Researcher: How does a small protein grip a surface where long, charged side chains surround a modest hydrophobic patch? That is the problem posed by this site on MazF3, an mRNA interferase from Actinomycetes.

The target sequence is: MREVCLARLDKTRPVVILTRAAAREAMTKVTVAPITSTVKGLSSEVPVGPAEGLDHACAISLDNVLTIPSSRLGRTLGLLSPAQEKALARAIVLAYDWSEWDPLDLGRVSSRDRIG

The starting binder, a 94-residue minibinder, is: SLFKVDLEKVKKVVKELGFKPDDDSNSFQYEKDKLAFALFFKYKNGEPKDYFELFIFDEDEDKVKAAARILVDDYKSEDELLKAIKEEIKKLLQ

Here is the predicted structure of the unmutated complex.
Amino acid sequence: MREVCLARLDKTRPVVILTRAAAREAMTKVTVAPITSTVKGLSSEVPVGPAEGLDHACAISLDNVLTIPSSRLGRTLGLLSPAQEKALARAIVLAYDWSEWDPLDLGRVSSRDRIG
Amino acid sequence: SLFKVDLEKVKKVVKELGFKPDDDSNSFQYEKDKLAFALFFKYKNGEPKDYFELFIFDEDEDKVKAAARILVDDYKSEDELLKAIKEEIKKLLQ
């Protein structure tokens, strides 16, 4: 499960770590999504809150993803749930307008394959 | 915990130490001598619970310098908690 922690960005904010765990040991930087209490209701936002160690209802913003030095990360505040992991995957697809495409089947994608 | 945390009293204590509220990150933040301090609360069911997280970032070294956790359940009264928050912040400012 992905970690929620504090990080130094433009200011100190809670973030979700997006960089996969297997890659983090080989890298000095990490890609994160900021968590904000300014919820806009966008499909690229994922609800998070007290279960993840936050003060109240917030959102992960996939529109504001950034890569930072790992030295800017604090300790873990909490973990995403399995349901939040699924919501995160969908929000990433929507944030980058990939809902029409299956990235694992890019050579064979058709609109019929999306019906389900 | 043995008592309910009054967030307004905590806010008063940290504001007297120079911290400013930041609504977007829902925290209190303070900068001095190339150090950035942030104080976060852990909430449960809409109320401050468990702990306060104090985060210290060193702008010159570009890294987290310290993180201190003040556990609400370690204190028998709100006054003892407020005193502990004040003392921990003052200690880390030195």
């Amino acid at each position: 499960m992905r970690e929620v922690c504090l990080a130094r960005l433009d200011k100190t904010r809670p973030v979700v770590i997006l960089t996969r765990a297997a890659a983090r040991e080989a890298m000095t930087k990490v890609t994160v999504a900021p968590i904000t209490s300014t919820v806009k209701g966008l499909s690229s936002e994922v609800p998070v809150g007290p279960a993840e160690g936050l003060d109240h209802a917030c959102a992960i913003s996939l529109d504001n993803v950034l890569t930072i030095p790992s030295s800017r990360l604090g300790r873990t505040l909490g973990l995403l749930s399995p349901a939040q992991e699924k919501a995160l995957a969908r929000a990433i697809v929507l944030a980058y307008d990939w809902s029409e495409w299956d990235p694992l089947d890019l050579g064979r994608v058709s609109s019929r394959d999306r019906i389900g | 915990s043995l008592f309910k945390v009054d967030l307004e009293k905590v806010k008063k204590v940290v504001k007297e130490l120079g911290f400013k509220p930041d609504d977007d990150s829902n925290s209190f933040q303070y900068e001095k001598d190339k150090l950035a301090f942030a104080l976060f609360f852990k909430y449960k069911n809409g109320e401050p619970k468990d702990y306060f997280e104090l985060f210290i970032f060193d702008e010159d070294e570009d890294k987290v310098k310290a993180a201190a956790r003040i556990l609400v359940d370690d204190y028998k009264s709100e006054d003892e908690l407020l005193k502990a928050i004040k003392e921990e912040i003052k200690k880390l400012l030195q």

Modeller: The binder lays a sheet across the target's Leu6, Thr12 and Pro14, with acidic residues reaching toward nearby arginines and a lysine. Every structure and outcome here is computed, so each effect on binding is a plausible guess rather than a measurement. Substitutions are always in the binder, and each design is compared with the baseline, the best so far.

Researcher: Binder Gln29 hydrogen-bonds to the backbone of target Thr12. How would Q29D change engagement?

Modeller: It is predicted to weaken it, and no reliable bound arrangement emerges. Aspartate is shorter and lacks the amide's hydrogen-bond donor, so it probably cannot reproduce that link.

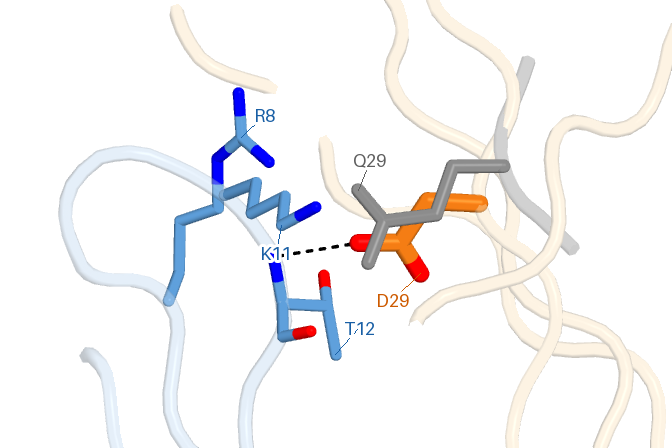
Q29D near target Arg8, Lys11 and Thr12, with the old side chain gray, the new one orange and target residues blue. Each close-up shows one of several predicted models, with close polar atoms joined by dashes; the description keeps to bonds found in a majority of the models.

Researcher: Binder Asp62 forms a salt bridge with target Arg72, and its backbone bonds to Ser71. Is D62R worse than the baseline?

Modeller: Yes, it is predicted to be worse, with its placement uncertain. Reversing the charge presumably turns attraction to Arg72 into repulsion.

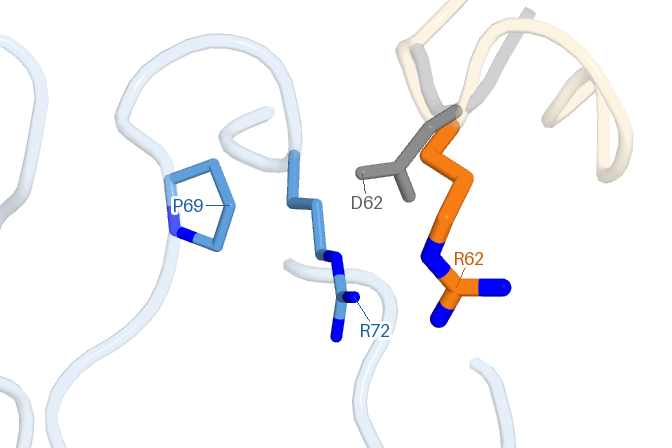
D62R beside target Pro69 and Arg72.

Researcher: Binder Asp24, in a loop, pairs with target Lys11 and Arg13 and hydrogen-bonds to Thr36, Ser37 and Thr38. Before I order D24E, does it hurt binding?

Modeller: No, it is predicted to be essentially neutral, so Asp24 stays. Glutamate keeps the salt bridges and a backbone bond to Ser37 but loses the threonines. The retained charge may matter more than those hydrogen bonds.

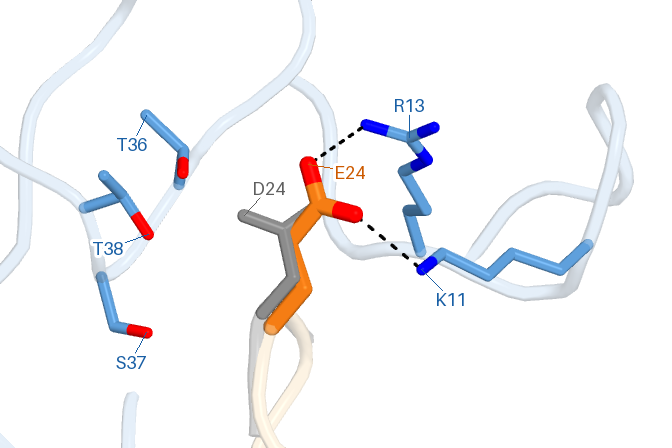
D24E among target Lys11, Arg13, Thr36, Ser37 and Thr38.

Researcher: Binder Phe57 rests against target Arg8 and Arg72. If we introduce F57L, should we expect improvement?

Modeller: No, expect a decline, with no dependable docking. Arginines can stack on an aromatic face, which leucine probably cannot replace despite being hydrophobic.

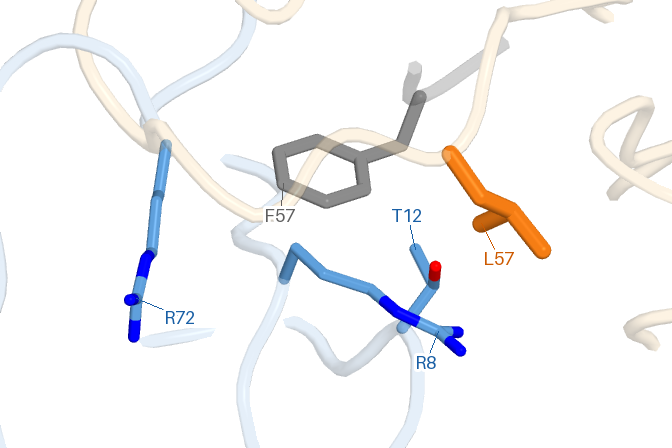
F57L overlaid on the earlier design's pose, with target Arg8, Thr12 and Arg72.

Researcher: Binder Ser25, in the loop, only grazes target Lys11, Thr12 and Arg13. What does S25T do to engagement?

Modeller: It strengthens predicted engagement and becomes the baseline. Thr25 lies against Arg13, its extra methyl perhaps filling a small gap. Binder Gln29 and Ala36 also settle against target Thr12 and Arg8 respectively, although binder Asp24 loses its bridge to Lys11.

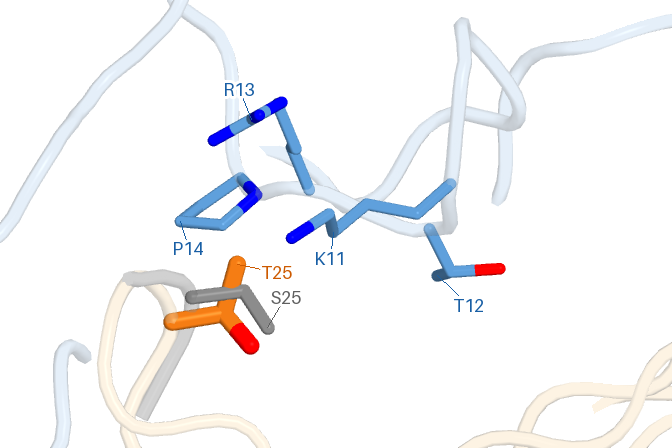
S25T beside target Lys11, Thr12, Arg13 and Pro14.

Researcher: So binder Ala36, on the third strand, now touches target Arg8. Does A36I bind worse?

Modeller: Yes, far worse in the prediction, and the complex becomes uncertain. A branched side chain probably crowds a space that suits a methyl group.

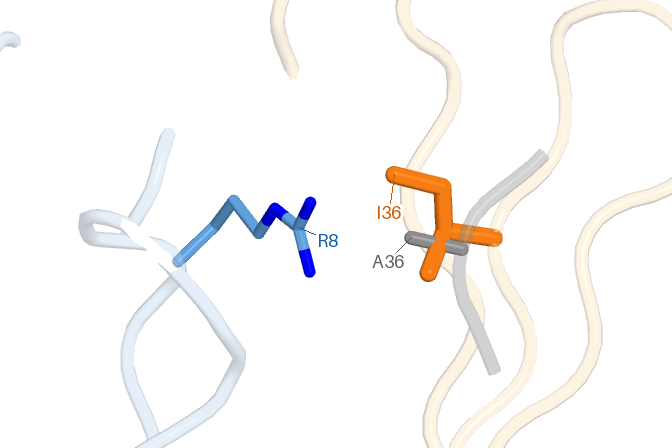
A36I next to target Arg8.

Researcher: Binder Gln29 lies against target Thr12 and bonds to its backbone, while binder Glu59 pairs with Arg8. Would ordering Q29W with E59T cost us binding?

Modeller: Yes, predicted binding suffers badly, and no convincing pose remains. Tryptophan may be too bulky, and threonine removes a charge partner for Arg8, but this design cannot separate the effects.

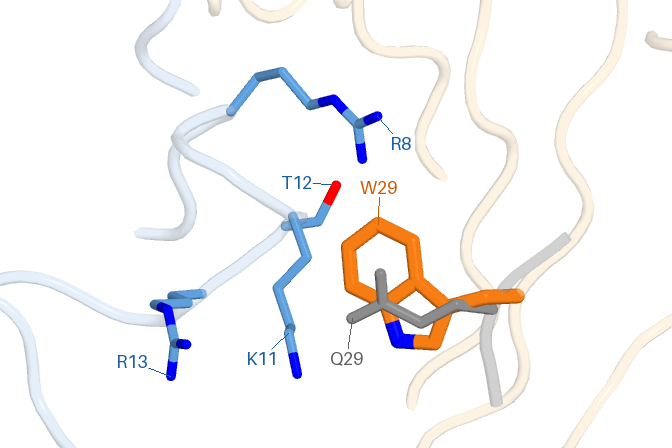
Q29W overlaid on the earlier design's pose, with target Arg8, Lys11, Thr12 and Arg13.

Researcher: Binder Ala38 sits against target Thr12. Should we expect a gain from A38Y?

Modeller: No, expect a steep decline, with the binder's position unresolved. The chains presumably approach too closely here to admit a ring.

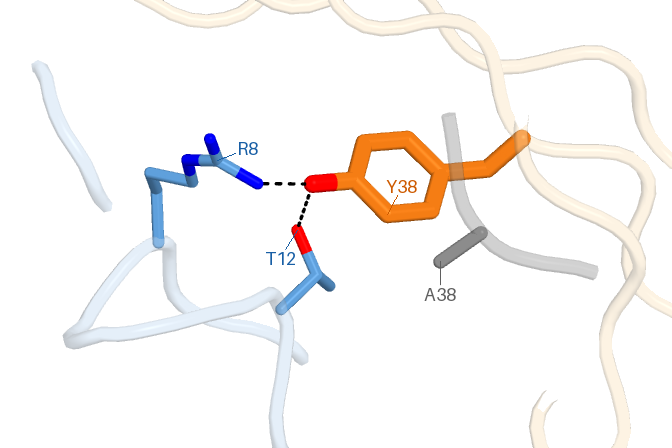
A38Y near target Arg8 and Thr12.

Researcher: Binder Ala67, on the fifth strand, bonds to target Arg75 through its own backbone. How does A67E affect engagement?

Modeller: Predicted engagement strengthens, and this becomes the baseline. Glu67 extends along Gly74 and Arg75 and hydrogen-bonds to the latter's backbone. That reach, with a charge suited to a basic neighborhood, likely explains the gain. Elsewhere, binder Thr25 gains contact with Lys11, while binder Asp23 loses Ser37 and binder Phe55 loses Arg8 and Gly74.

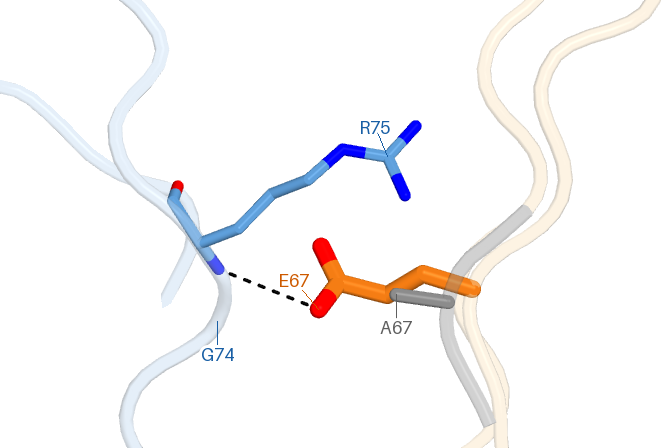
A67E beside target Gly74 and Arg75.

Researcher: Binder Asp24 holds target Arg13, Thr36, Ser37 and Thr38, and binder Asn45, in a loop, just brushes Pro50. Is D24E with N45Q worse than the baseline?

Modeller: No, it is predicted to be better, and both carry forward. Glu24 recovers the Lys11 bridge while giving up the threonines. Gln45 reaches Ala51 and Leu79, bonding to the Leu79 backbone, and binder Glu53 gains contact with Leu6. Since D24E alone was neutral earlier, glutamine's longer reach is the likelier cause, though that was a different baseline.

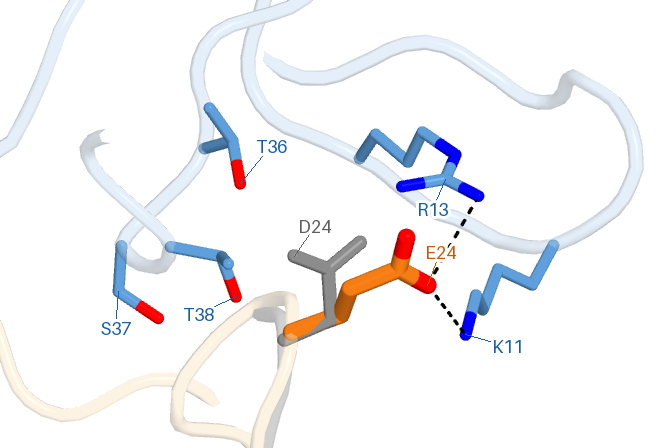
D24E with target Lys11, Arg13, Thr36, Ser37 and Thr38.

Researcher: Binder Lys42, on the third strand, lies against target Gly53, Leu54 and Leu77. Before K42L goes on the order sheet, does it hurt?

Modeller: No, it is predicted to help, and joins the baseline. Leu42 keeps both leucine contacts, probably suiting them better than a charged side chain does. Neighboring binder Tyr43 gains a backbone-to-backbone bond with Gly53, and binder Phe55 regains Gly74.

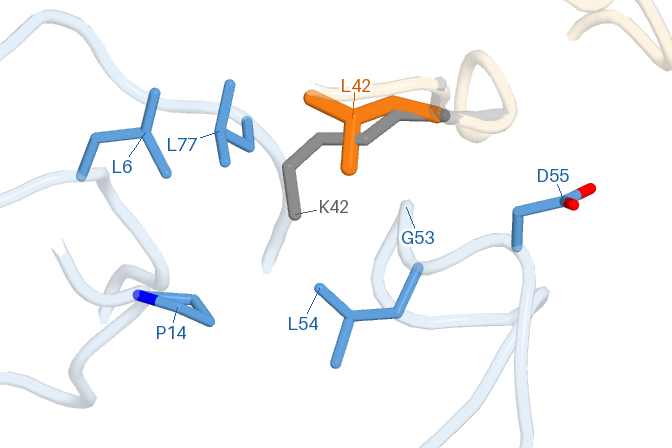
K42L among target Leu6, Pro14, Gly53, Leu54, Asp55 and Leu77.

Researcher: Binder Phe40 covers target Leu6, Thr12 and Pro14. Would F40Y improve things?

Modeller: No, expect no meaningful change, so Phe40 stays. Tyrosine keeps those contacts and adds a bond to the Thr12 backbone. However, binder Gln29 shifts its packing from Thr12 to Lys11 and binder Glu24 loses a backbone bond to Ser37, perhaps cancelling the benefit.

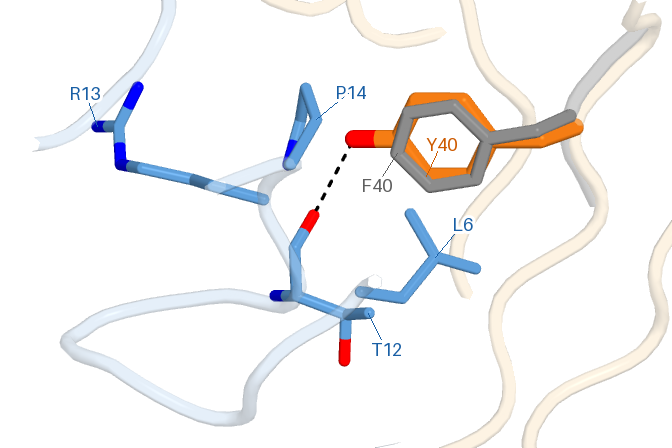
F40Y against target Leu6, Thr12, Arg13 and Pro14.

Researcher: Binder Glu59 forms its salt bridge with target Arg8 from a loop. How would E59D change engagement?

Modeller: Predicted engagement is unchanged, and Glu59 stays. The shorter acid still reaches Arg8, though binder Phe55 loses contact with that arginine. Length seems unimportant here.

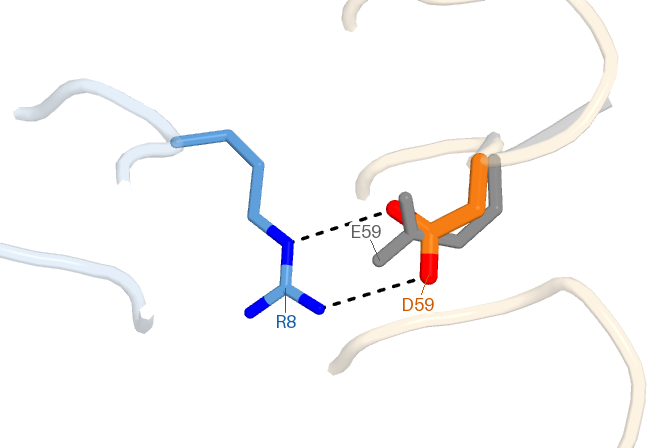
E59D beside target Arg8.

Researcher: Is E59H, in place of that same Arg8 partner, worse than the baseline?

Modeller: No, it is predicted to be equivalent, and is not adopted. Histidine hardly reaches Arg8, and binder Ala36 loses its contact there too. The bridge appears dispensable, perhaps because binder Glu31 also pairs with Arg8. That makes Q29W the likelier source of the earlier paired decline, although E59T is never tried alone.

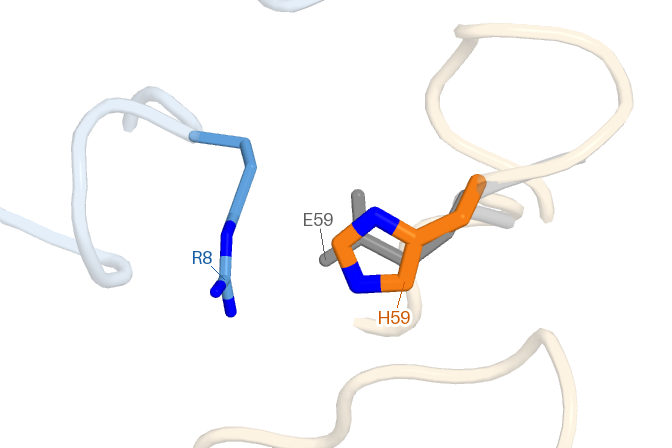
E59H beside target Arg8.

Researcher: Binder Lys63 makes only glancing contact with target Ser71. If I order K63L, does binding suffer?

Modeller: No, the prediction is essentially neutral, and Lys63 stays. Leucine is just as distant, so its hydrophobicity probably has nothing to engage.

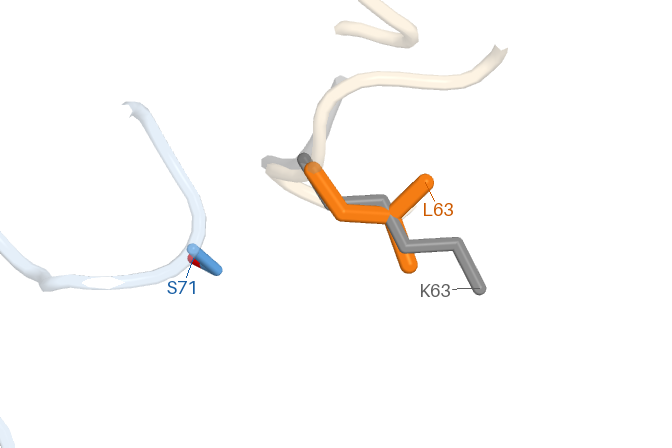
K63L near target Ser71.

Researcher: Binder Glu53 touches target Leu6 and Leu77 and pairs with Arg75. Should E53N improve the binder?

Modeller: No, expect little change, and the baseline stands. Asparagine gives up the salt bridge and only skims Leu6. Binder Arg69 gains a bond to the backbone of target Thr76, which may compensate.

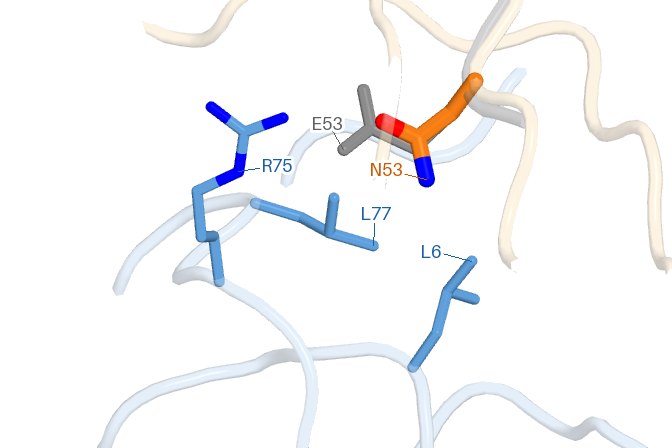
E53N near target Leu6, Arg75 and Leu77.

Researcher: Binder Phe57 still lies against target Arg8 and Arg72. What would F57E do to engagement?

Modeller: It weakens predicted engagement greatly, leaving no trustworthy pose. An acid seems a natural partner for arginines, but taken with F57L, this suggests the position needs the ring's broad, flat surface.

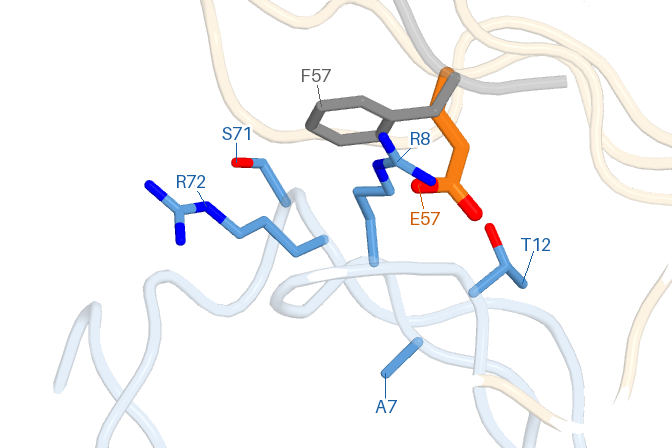
F57E overlaid on the earlier design's pose, with target Ala7, Arg8, Thr12, Ser71 and Arg72.

Researcher: Binder Tyr43 rests on target Pro50 and Gly53, with a backbone bond to Gly53. Is Y43R worse?

Modeller: No, it is predicted to be equivalent, and Tyr43 stays. Arginine loses the packing but keeps the backbone bond, suggesting that the main chain matters more here.

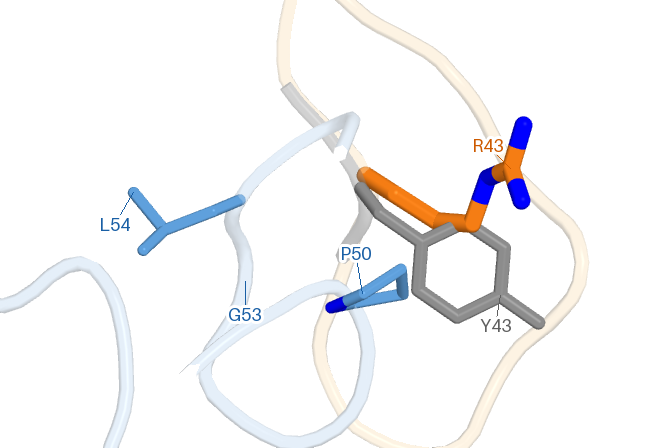
Y43R near target Pro50, Gly53 and Leu54.

Researcher: Binder Glu24 pairs with target Lys11 and Arg13 and shares a backbone bond with Ser37. Does ordering the reversal, E24D, hurt binding?

Modeller: No, it is predicted to be neutral, so Glu24 remains. Aspartate trades the Lys11 bridge for hydrogen bonds to Thr36 and Thr38, keeping Arg13 and Ser37. Either acid seems to serve, which further supports N45Q as the source of the earlier paired gain.

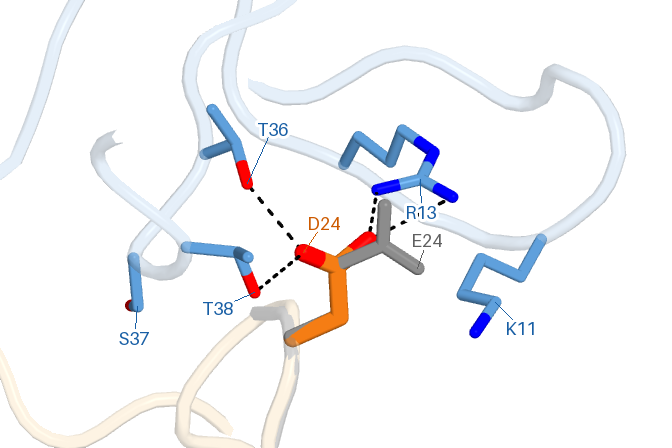
E24D among target Lys11, Arg13, Thr36, Ser37 and Thr38.

Researcher: Which design is best overall?

Modeller: The one carrying D24E, S25T, K42L, N45Q and A67E. It is predicted to bind far better than the starting design, with a confidently modelled interface in which binder Glu67 also forms a salt bridge with target Arg75.

Its sequence is: SLFKVDLEKVKKVVKELGFKPDDETNSFQYEKDKLAFALFFLYKQGEPKDYFELFIFDEDEDKVKAEARILVDDYKSEDELLKAIKEEIKKLLQ

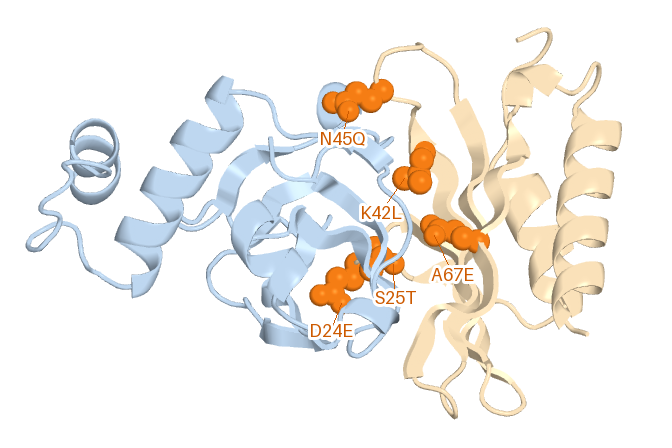
The final complex, with the target pale blue, the binder pale orange and side chains that differ from the start as orange spheres.

Researcher: What does this target want from a binder?

Modeller: The predictions favor a close-fitting aromatic center. Binder position 40 takes phenylalanine or tyrosine over target Leu6, Thr12 and Pro14, and binder Phe57 meets Arg8 and Arg72. Binder Phe55 lies in the same patch, though it is never varied. Nearby, the predictions favor alanine at binder positions 36 and 38, and glutamine at 29 to bond with the Thr12 backbone.

Around that center, they favor binder acids at 24, 62 and 67, facing target Arg13, Arg72 and Arg75 respectively. Threonine at 25 suits target Lys11 and Arg13, leucine at 42 suits Leu54 and Leu77, and glutamine at 45 probably helps by reaching the Leu79 backbone. Binder positions 43, 53, 59 and 63 tolerate the single substitutions tried, so not every salt bridge or packing contact appears essential.

The predictions argue against bulk at 36 or 38, against replacing Gln29 or the ring at 57, and against a positive charge at 62 facing target Arg72.